Substitutions in a minibinder against a spider fibronectin type-III domain

The target is a fibronectin type-III domain-containing protein from Araneus ventricosus.

Target sequence: MELPTSLSKVSQKWDSFEIEWKGPEKGWLPTFYNVKVCSKQAASDCSDHSELRNQMNFVAGQLSEFTAYDVTVQAVLQPIDVITSAKTTVFTCWYILANDSHC

Starting binder, 87 residues: DAYRRLRAGILNAIDYYREELASGRHSPAERAELERNLRFYQAFLRFIDENPGAVRRALSRGDNKELLRQLRRWARARGIPLGASDQ

Backbone model:
């Protein structure tokens, strides 16, 4: 089971980003999603967002500028505890570039 | 030090775009956008390394729009494409 599918960036800003994914095209529907966002620049700077139900997008806010973040979206199917995940990396730009195409 | 923070941020951007391009996960259109961004930040790094005094003065005044204007003029004079007008 390859889930979530199509993890992609919806938007990228200087202090936030939004990602989205798609549920499975076949097989069982997940009970919920977990999202983990970790800075690649600061040791152990991670946030965990658990048990997201009825949503396939996530907005991470209050982030540092000029920082790459690793994002893991984990689909959980209970009660059998089948877990699949997808990863992406998103970059927050310099605040001055907030409305620039290089953001 | 604002200059050092800016430089570190530009290096973070360069690392990010290099890694994304190396991943092989992107369509040709997505790769083109990533390459435009990589070229922009590489040029930006060269600009601040070649013009540290001017950059420090702009940063101390908080005149970041002028800093970007100086970057664009600097690049244009050297035939360095920064990526097209974006909006």
């Amino acid at each position: 089971m390859e889930l979530p599918t199509s993890l992609s960036k919806v938007s990228q800003k200087w202090d936030s980003f939004e990602i989205e994914w798609k549920g499975p095209e076949k097989g069982w529907l997940p009970t919920f999603y977990n999202v983990k966002v970790c800075s690649k620049q600061a040791a152990s700077d991670c946030s965990d967002h658990s048990e997201l139900r009825n949503q396939m997008n996530f907005v991470a806010g209050q982030l540092s500028e000029f920082t790459a973040y690793d994002v893991t979206v984990q689909a959980v199917l209970q009660p059998i505890d089948v877990i699949t995940s997808a990863k992406t990396t998103v970059f927050t730009c310099w605040y001055i570039l907030a409305n620039d195409s290089h953001c | 030090d604002a200059y050092r923070r800016l430089r570190a941020g530009i290096l973070n951007a360069i690392d990010y775009y290099r890694e994304e391009l190396a991943s092989g996960r992107h369509s040709p259109a997505e790769r083109a956008e990533l390459e435009r961004n990589l070229r922009f930040y590489q040029a930006f790094l060269r600009f601040i390394d070649e013009n540290p005094g001017a950059v420090r003065r702009a940063l101390s005044r908080g005149d970041n729009k002028e800093l970007l204007r100086q970057l664009r003029r600097w690049a244009r004079a050297r035939g360095i494409p920064l990526g097209a007008s974006d909006q």

The binder's first helix lies across target Phe66 and the strand running from Thr89 to Phe91. Its second and third helices meet the target loop from Trp94 to His102. All structures and outcomes here are computed predictions, with nothing measured. Each variant is built on the best design so far, the incumbent, and compared with it.

The first variant combines Asn12Ala, Glu20Lys, Leu68Gln and Gln87Asn. Binder Asn12 touches target Gln41 and hydrogen-bonds to the Phe66 backbone, while Leu68 rests against target Ile96 and Leu97. Glu20 grazes target Thr89, and Gln87 has no steady partner. The set is predicted to be very harmful, leaving no reliable pose. Losing the hydrogen bond or putting a polar group against hydrophobic side chains could each be responsible.

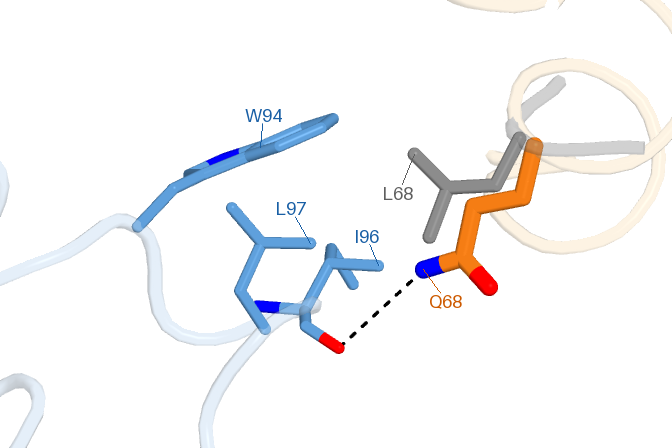
Leu68Gln near target Trp94, Ile96 and Leu97, with the old side chain gray, the new one orange and target residues blue. Only one of the repeated predictions is pictured each time, with dashes for its possible hydrogen bonds; the text counts only contacts that most of the models share.

Next come Ala13Leu and Tyr16Phe. Binder Ala13 sits against target Phe91. Tyr16 covers target Ala68, Thr89, Val90 and Phe91 and hydrogen-bonds to the Thr89 backbone. The predicted effect is severely harmful, with no dependable placement. Leucine may crowd Phe91, or the tyrosine hydroxyl may be missed.

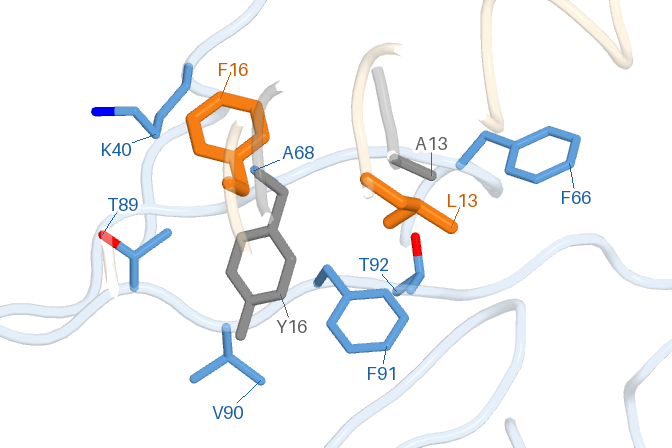
Tyr16Phe and Ala13Leu with target residues including Phe66, Thr89 and Phe91.

Asn64Asp and Arg72Tyr alter the third helix, where Asn64 touches target Trp94 and Ile96 and Arg72 forms a salt bridge with target Asp100. The pair is predicted to be helpful and is carried forward. Asp64 stays against Ile96, Tyr72 hydrogen-bonds to target Asp100 and His102, and binder Arg36 reaches the target's Ser101 backbone. Better anchoring of this loop may explain the gain.

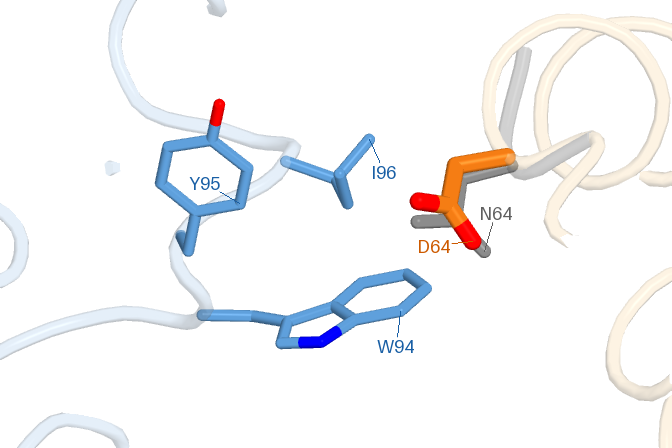
Asn64Asp beside target Trp94, Tyr95 and Ile96.

Another variant carries Leu6Pro, Tyr16His, Asn37Asp and Tyr41Phe. Leu6 contacts target Phe66 and Trp94, Tyr16 lies on the Thr89 strand, and Asn37 brushes target Ser101 and His102. Tyr41 touches target Leu97 and bonds to the His102 backbone. Together they are predicted to be harmless, without displacing the incumbent. His16 still meets Thr89 and Phe91, Pro6 keeps Trp94, and Phe41 adds Phe66. New packing may offset the backbone hydrogen bonds lost at binder positions 12, 16 and 41.

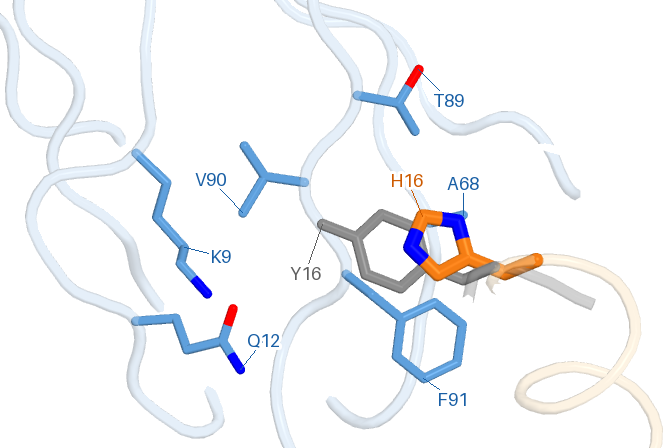
Tyr16His with target residues including Thr89, Val90 and Phe91.

Tyr16Gln and Glu20His replace the ring on the target's Thr89 strand and the glutamate at its fringe. This is predicted to be very harmful, and no convincing complex forms. Flexible, polar glutamine may be a poor substitute for a flat ring.

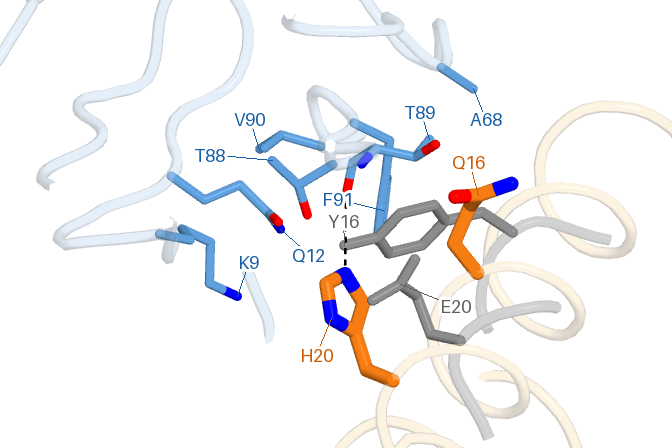
Tyr16Gln and Glu20His near the target strand from Thr88 to Phe91.

Tyr16Leu changes the same ring, alongside Asp64Lys at the contact with target Ile96. The prediction is strongly harmful, with the binder's position uncertain. Hydrophobicity alone may not suffice at binder position 16, although the charge reversal could equally be the cause.

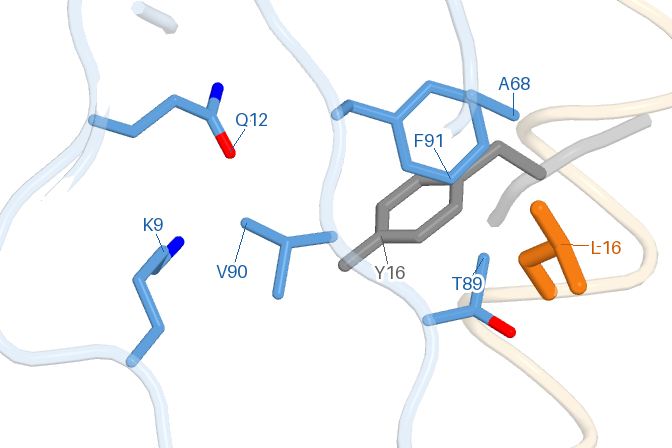
Tyr16Leu with target residues including Ala68, Thr89 and Phe91.

Tyr16Arg comes with Tyr17Leu, Arg25Gly and Tyr41Phe. Besides Tyr16's strand contacts, the old residues supply a hydrogen bond to target Gln12 (Tyr17), a faint touch on Thr88 (Arg25), and contacts with Leu97 and His102 (Tyr41). The combination is predicted to be very harmful and yields no trustworthy pose. Phe41 was tolerated earlier, so suspicion falls mainly on the two lost first-helix rings.

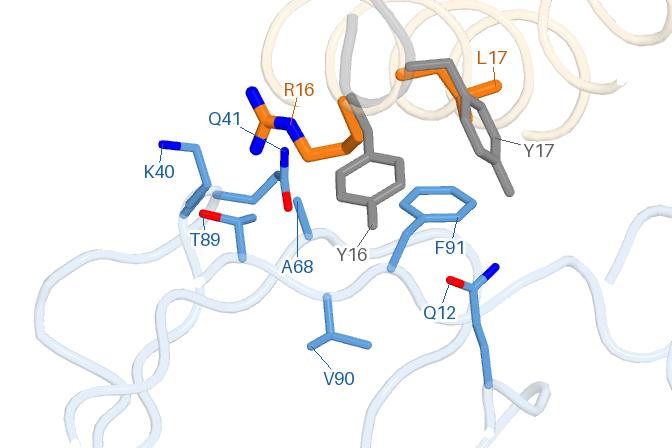
Tyr16Arg and Tyr17Leu, overlaid on the earlier pose, near target Gln12, Thr89 and Phe91.

Leu11Glu and Leu71Val change residues with no steady target contact. They are predicted to be helpful, and both enter the incumbent. Neither new side chain engages the target, but binder Ile10 gains target Phe66, Asp64 gains Tyr95 and Leu68 gains Trp94. Binder Glu19 loses its salt bridge to target Lys40, and Arg36 its bonding to Ser101. The helices may settle slightly differently, though the contacts do not show why.

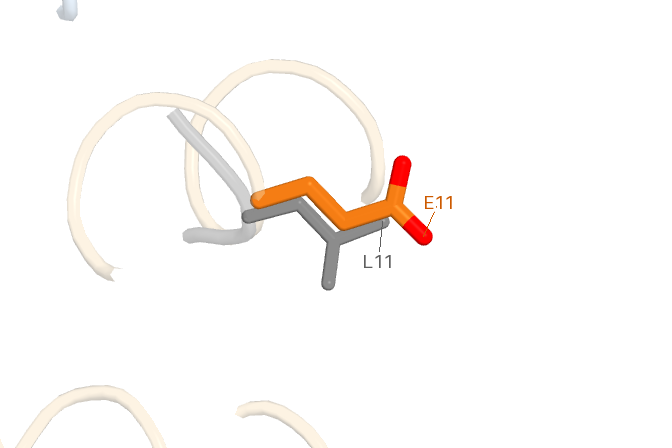
Leu11Glu, with no target residue close enough to draw.

Gly9Ser, Asn12Ser, Phe40Gln and Tyr72Phe span all three helices. Gly9 skims target Phe66 and Phe91, Asn12 holds the Phe66 backbone, Phe40 lies against target Leu97 and His102, and Tyr72 bonds to Asp100 and His102. A very harmful effect is predicted, with no settled pose. Phenylalanine cannot make Tyr72's hydroxyl bonds and glutamine lacks Phe40's hydrophobic face, but no single cause is isolated.

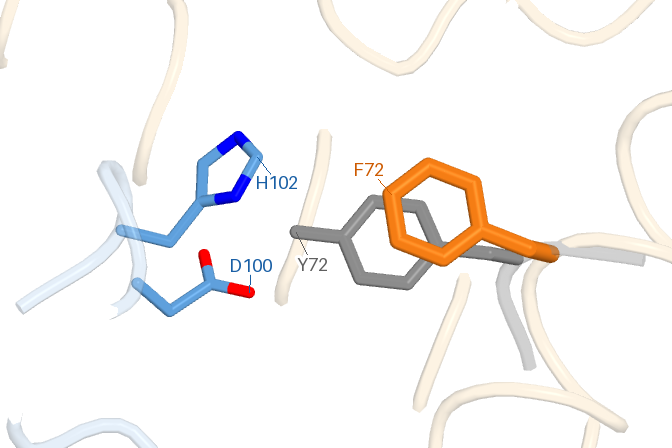
Tyr72Phe, overlaid on the earlier pose, beside target Asp100 and His102.

In the variant with Asp15Thr, Val71Tyr, Leu82Gly and Asp86Phe, only Leu82 starts with a steady contact, a hydrogen bond from its backbone to target His102. The set is predicted to be harmful. That bond disappears, as do Tyr72's bond to His102 and the contacts of Asp64 and Leu68 with target Trp94. Glycine may loosen the binder's tail, or bulky Tyr71 may shift the third helix.

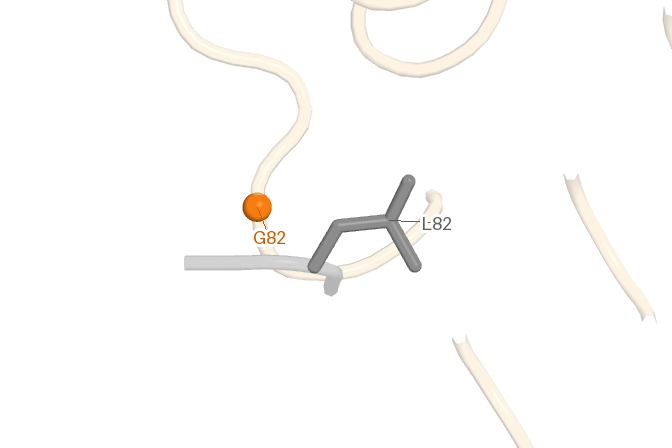
Leu82Gly, with no target residue within drawing range.

Tyr17Asn and Phe44Met replace a hydrogen-bond partner of target Gln12 and a ring against target Trp94. These are predicted to be harmful. Met44 still touches Trp94, but Asn17 finds no steady partner, probably being too short. Binder Tyr16 and Tyr41 also lose their bonds to the target backbone.

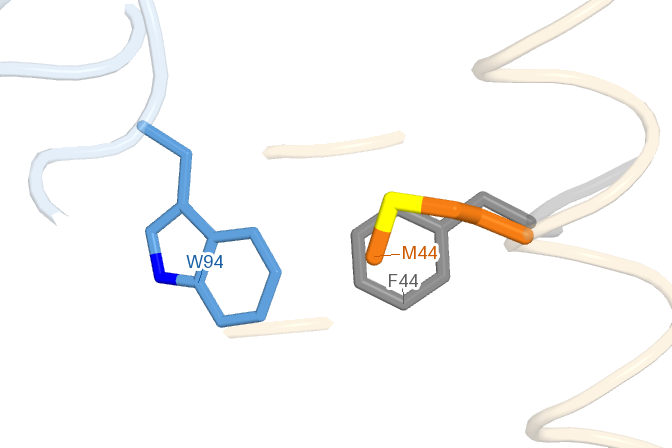
Phe44Met beside target Trp94.

Asn12Met changes the residue bonded to the target's Phe66 backbone, and Asp86Pro changes a tail residue without steady contacts. The pair is predicted to be very harmful. Met12 touches target Gln41 and Thr67 but loses the hydrogen bond, and Pro86 only grazes target Asp100. Binder Ile10 and Leu68 slip off Phe66 and Trp94, respectively. Asparagine's amide may help align the first helix, although an earlier variant lost that bond without net harm.

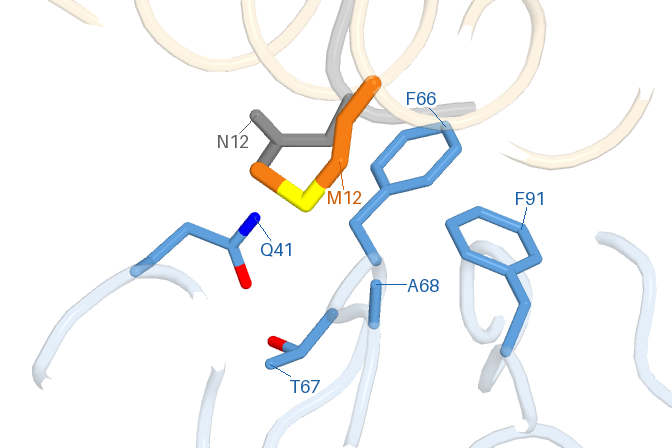
Asn12Met among target Gln41, Phe66, Thr67, Ala68 and Phe91.

Tyr16Phe returns, now with Ala58Pro, Leu59Pro and Gly62Ala. Tyr16 covers and bonds to the Thr89 strand, while the others have no steady target contact. This combination is predicted to be helpful and becomes the incumbent. Phe16 keeps target Thr89, Val90 and Phe91 without the hydrogen bond. The other substitutions remain out of contact and may stiffen the turn into the third helix. The hydroxyl thus looks dispensable, making Ala13Leu the likelier problem in the second variant.

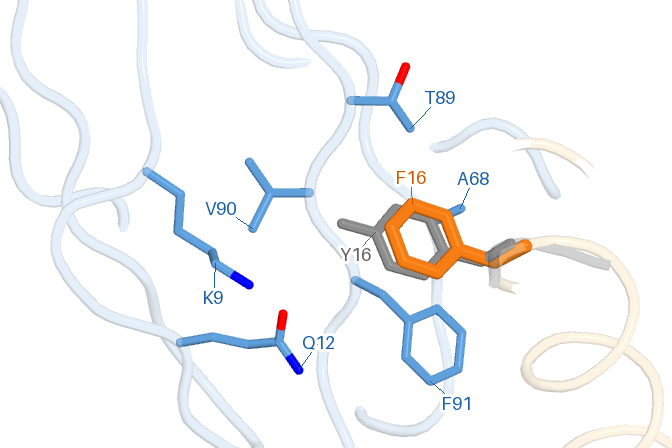
Tyr16Phe with target residues including Thr89, Val90 and Phe91.

Leu6Ile and Asn37Gln alter a contact with target Phe66 and Trp94 and another with target His102. Their predicted effect is very harmful. Gln37 adds hydrogen bonds to the target backbone at Ser101 and Cys103, but Ile6 and Tyr41 lose Phe66, and Leu68 loses Trp94. The added bonds apparently cannot make up for the lost packing.

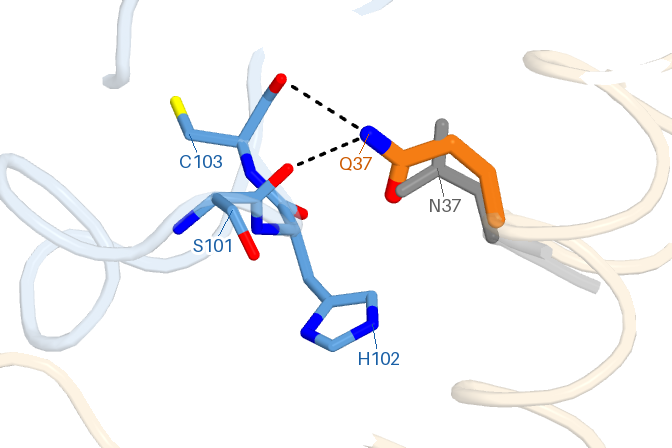
Asn37Gln near target Ser101, His102 and Cys103.

Asp64Trp is paired with Leu68Val. Asp64 lies along target Trp94, Tyr95 and Ile96, hydrogen-bonding to Tyr95, while Leu68 contacts Trp94, Ile96 and Leu97. The variant is predicted to be severely harmful. Trp64 reaches target Phe66, Trp94 and Ile96 but drops Tyr95, and Val68 merely brushes His102. Valine is probably too short for this patch, and tryptophan may push the binder out of position.

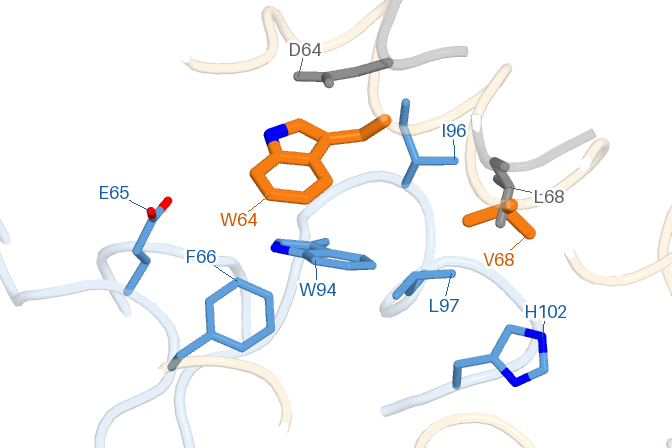
Asp64Trp and Leu68Val, with the old binder overlaid on the new pose, near target Phe66, Trp94, Ile96 and Leu97.

Asp64Trp also appears with Tyr72Thr, changing the hydrogen-bond partners of target Tyr95 and of Asp100 and His102. This is predicted to be very harmful, with no credible pose. Threonine likely lacks tyrosine's reach, and the bulk of Trp64 is again suspect.

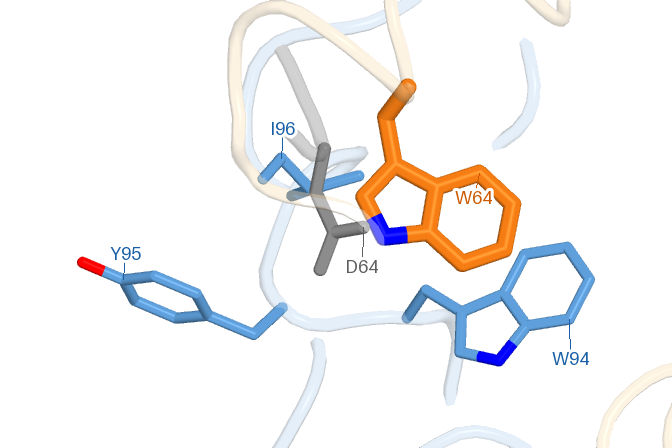
Asp64Trp beside target Trp94, Tyr95 and Ile96.

The best design carries Leu11Glu, Tyr16Phe, Ala58Pro, Leu59Pro, Gly62Ala, Asn64Asp, Leu71Val and Arg72Tyr. It is predicted to be far better than the start, with a confidently modelled interface.

Final binder: DAYRRLRAGIENAIDFYREELASGRHSPAERAELERNLRFYQAFLRFIDENPGAVRRPPSRADDKELLRQVYRWARARGIPLGASDQ

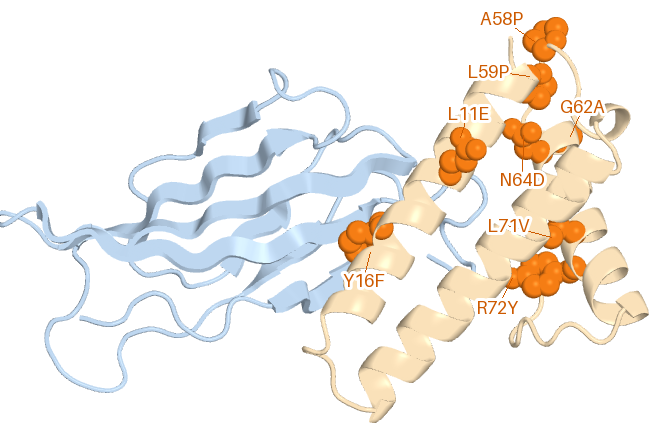
The final complex, with the target pale blue, the binder pale orange and side chains that differ from the start as orange spheres.

The predictions favor hydrophobic coverage of target Phe66, Trp94, Ile96 and Leu97, supplied by binder Leu6, Ile10, Phe40, Tyr41, Phe44, Leu67 and Leu68. Against the target's Thr89 to Phe91 strand, they favor an aromatic ring at binder position 16 and a small residue at 13. The favored polar partners are binder Asn12 for the target's Phe66 backbone, Asp64 for Tyr95, Tyr72 for Asp100 and His102, and the Leu82 backbone for His102.

Since substitutions always came in groups, the cautions are inferences. The predictions argue against non-aromatic residues at binder position 16, bulk at 13 or 64, a shorter or polar side chain at 68, replacing Asn12, Tyr17 or Tyr72, and trading hydrophobic packing for extra hydrogen bonds.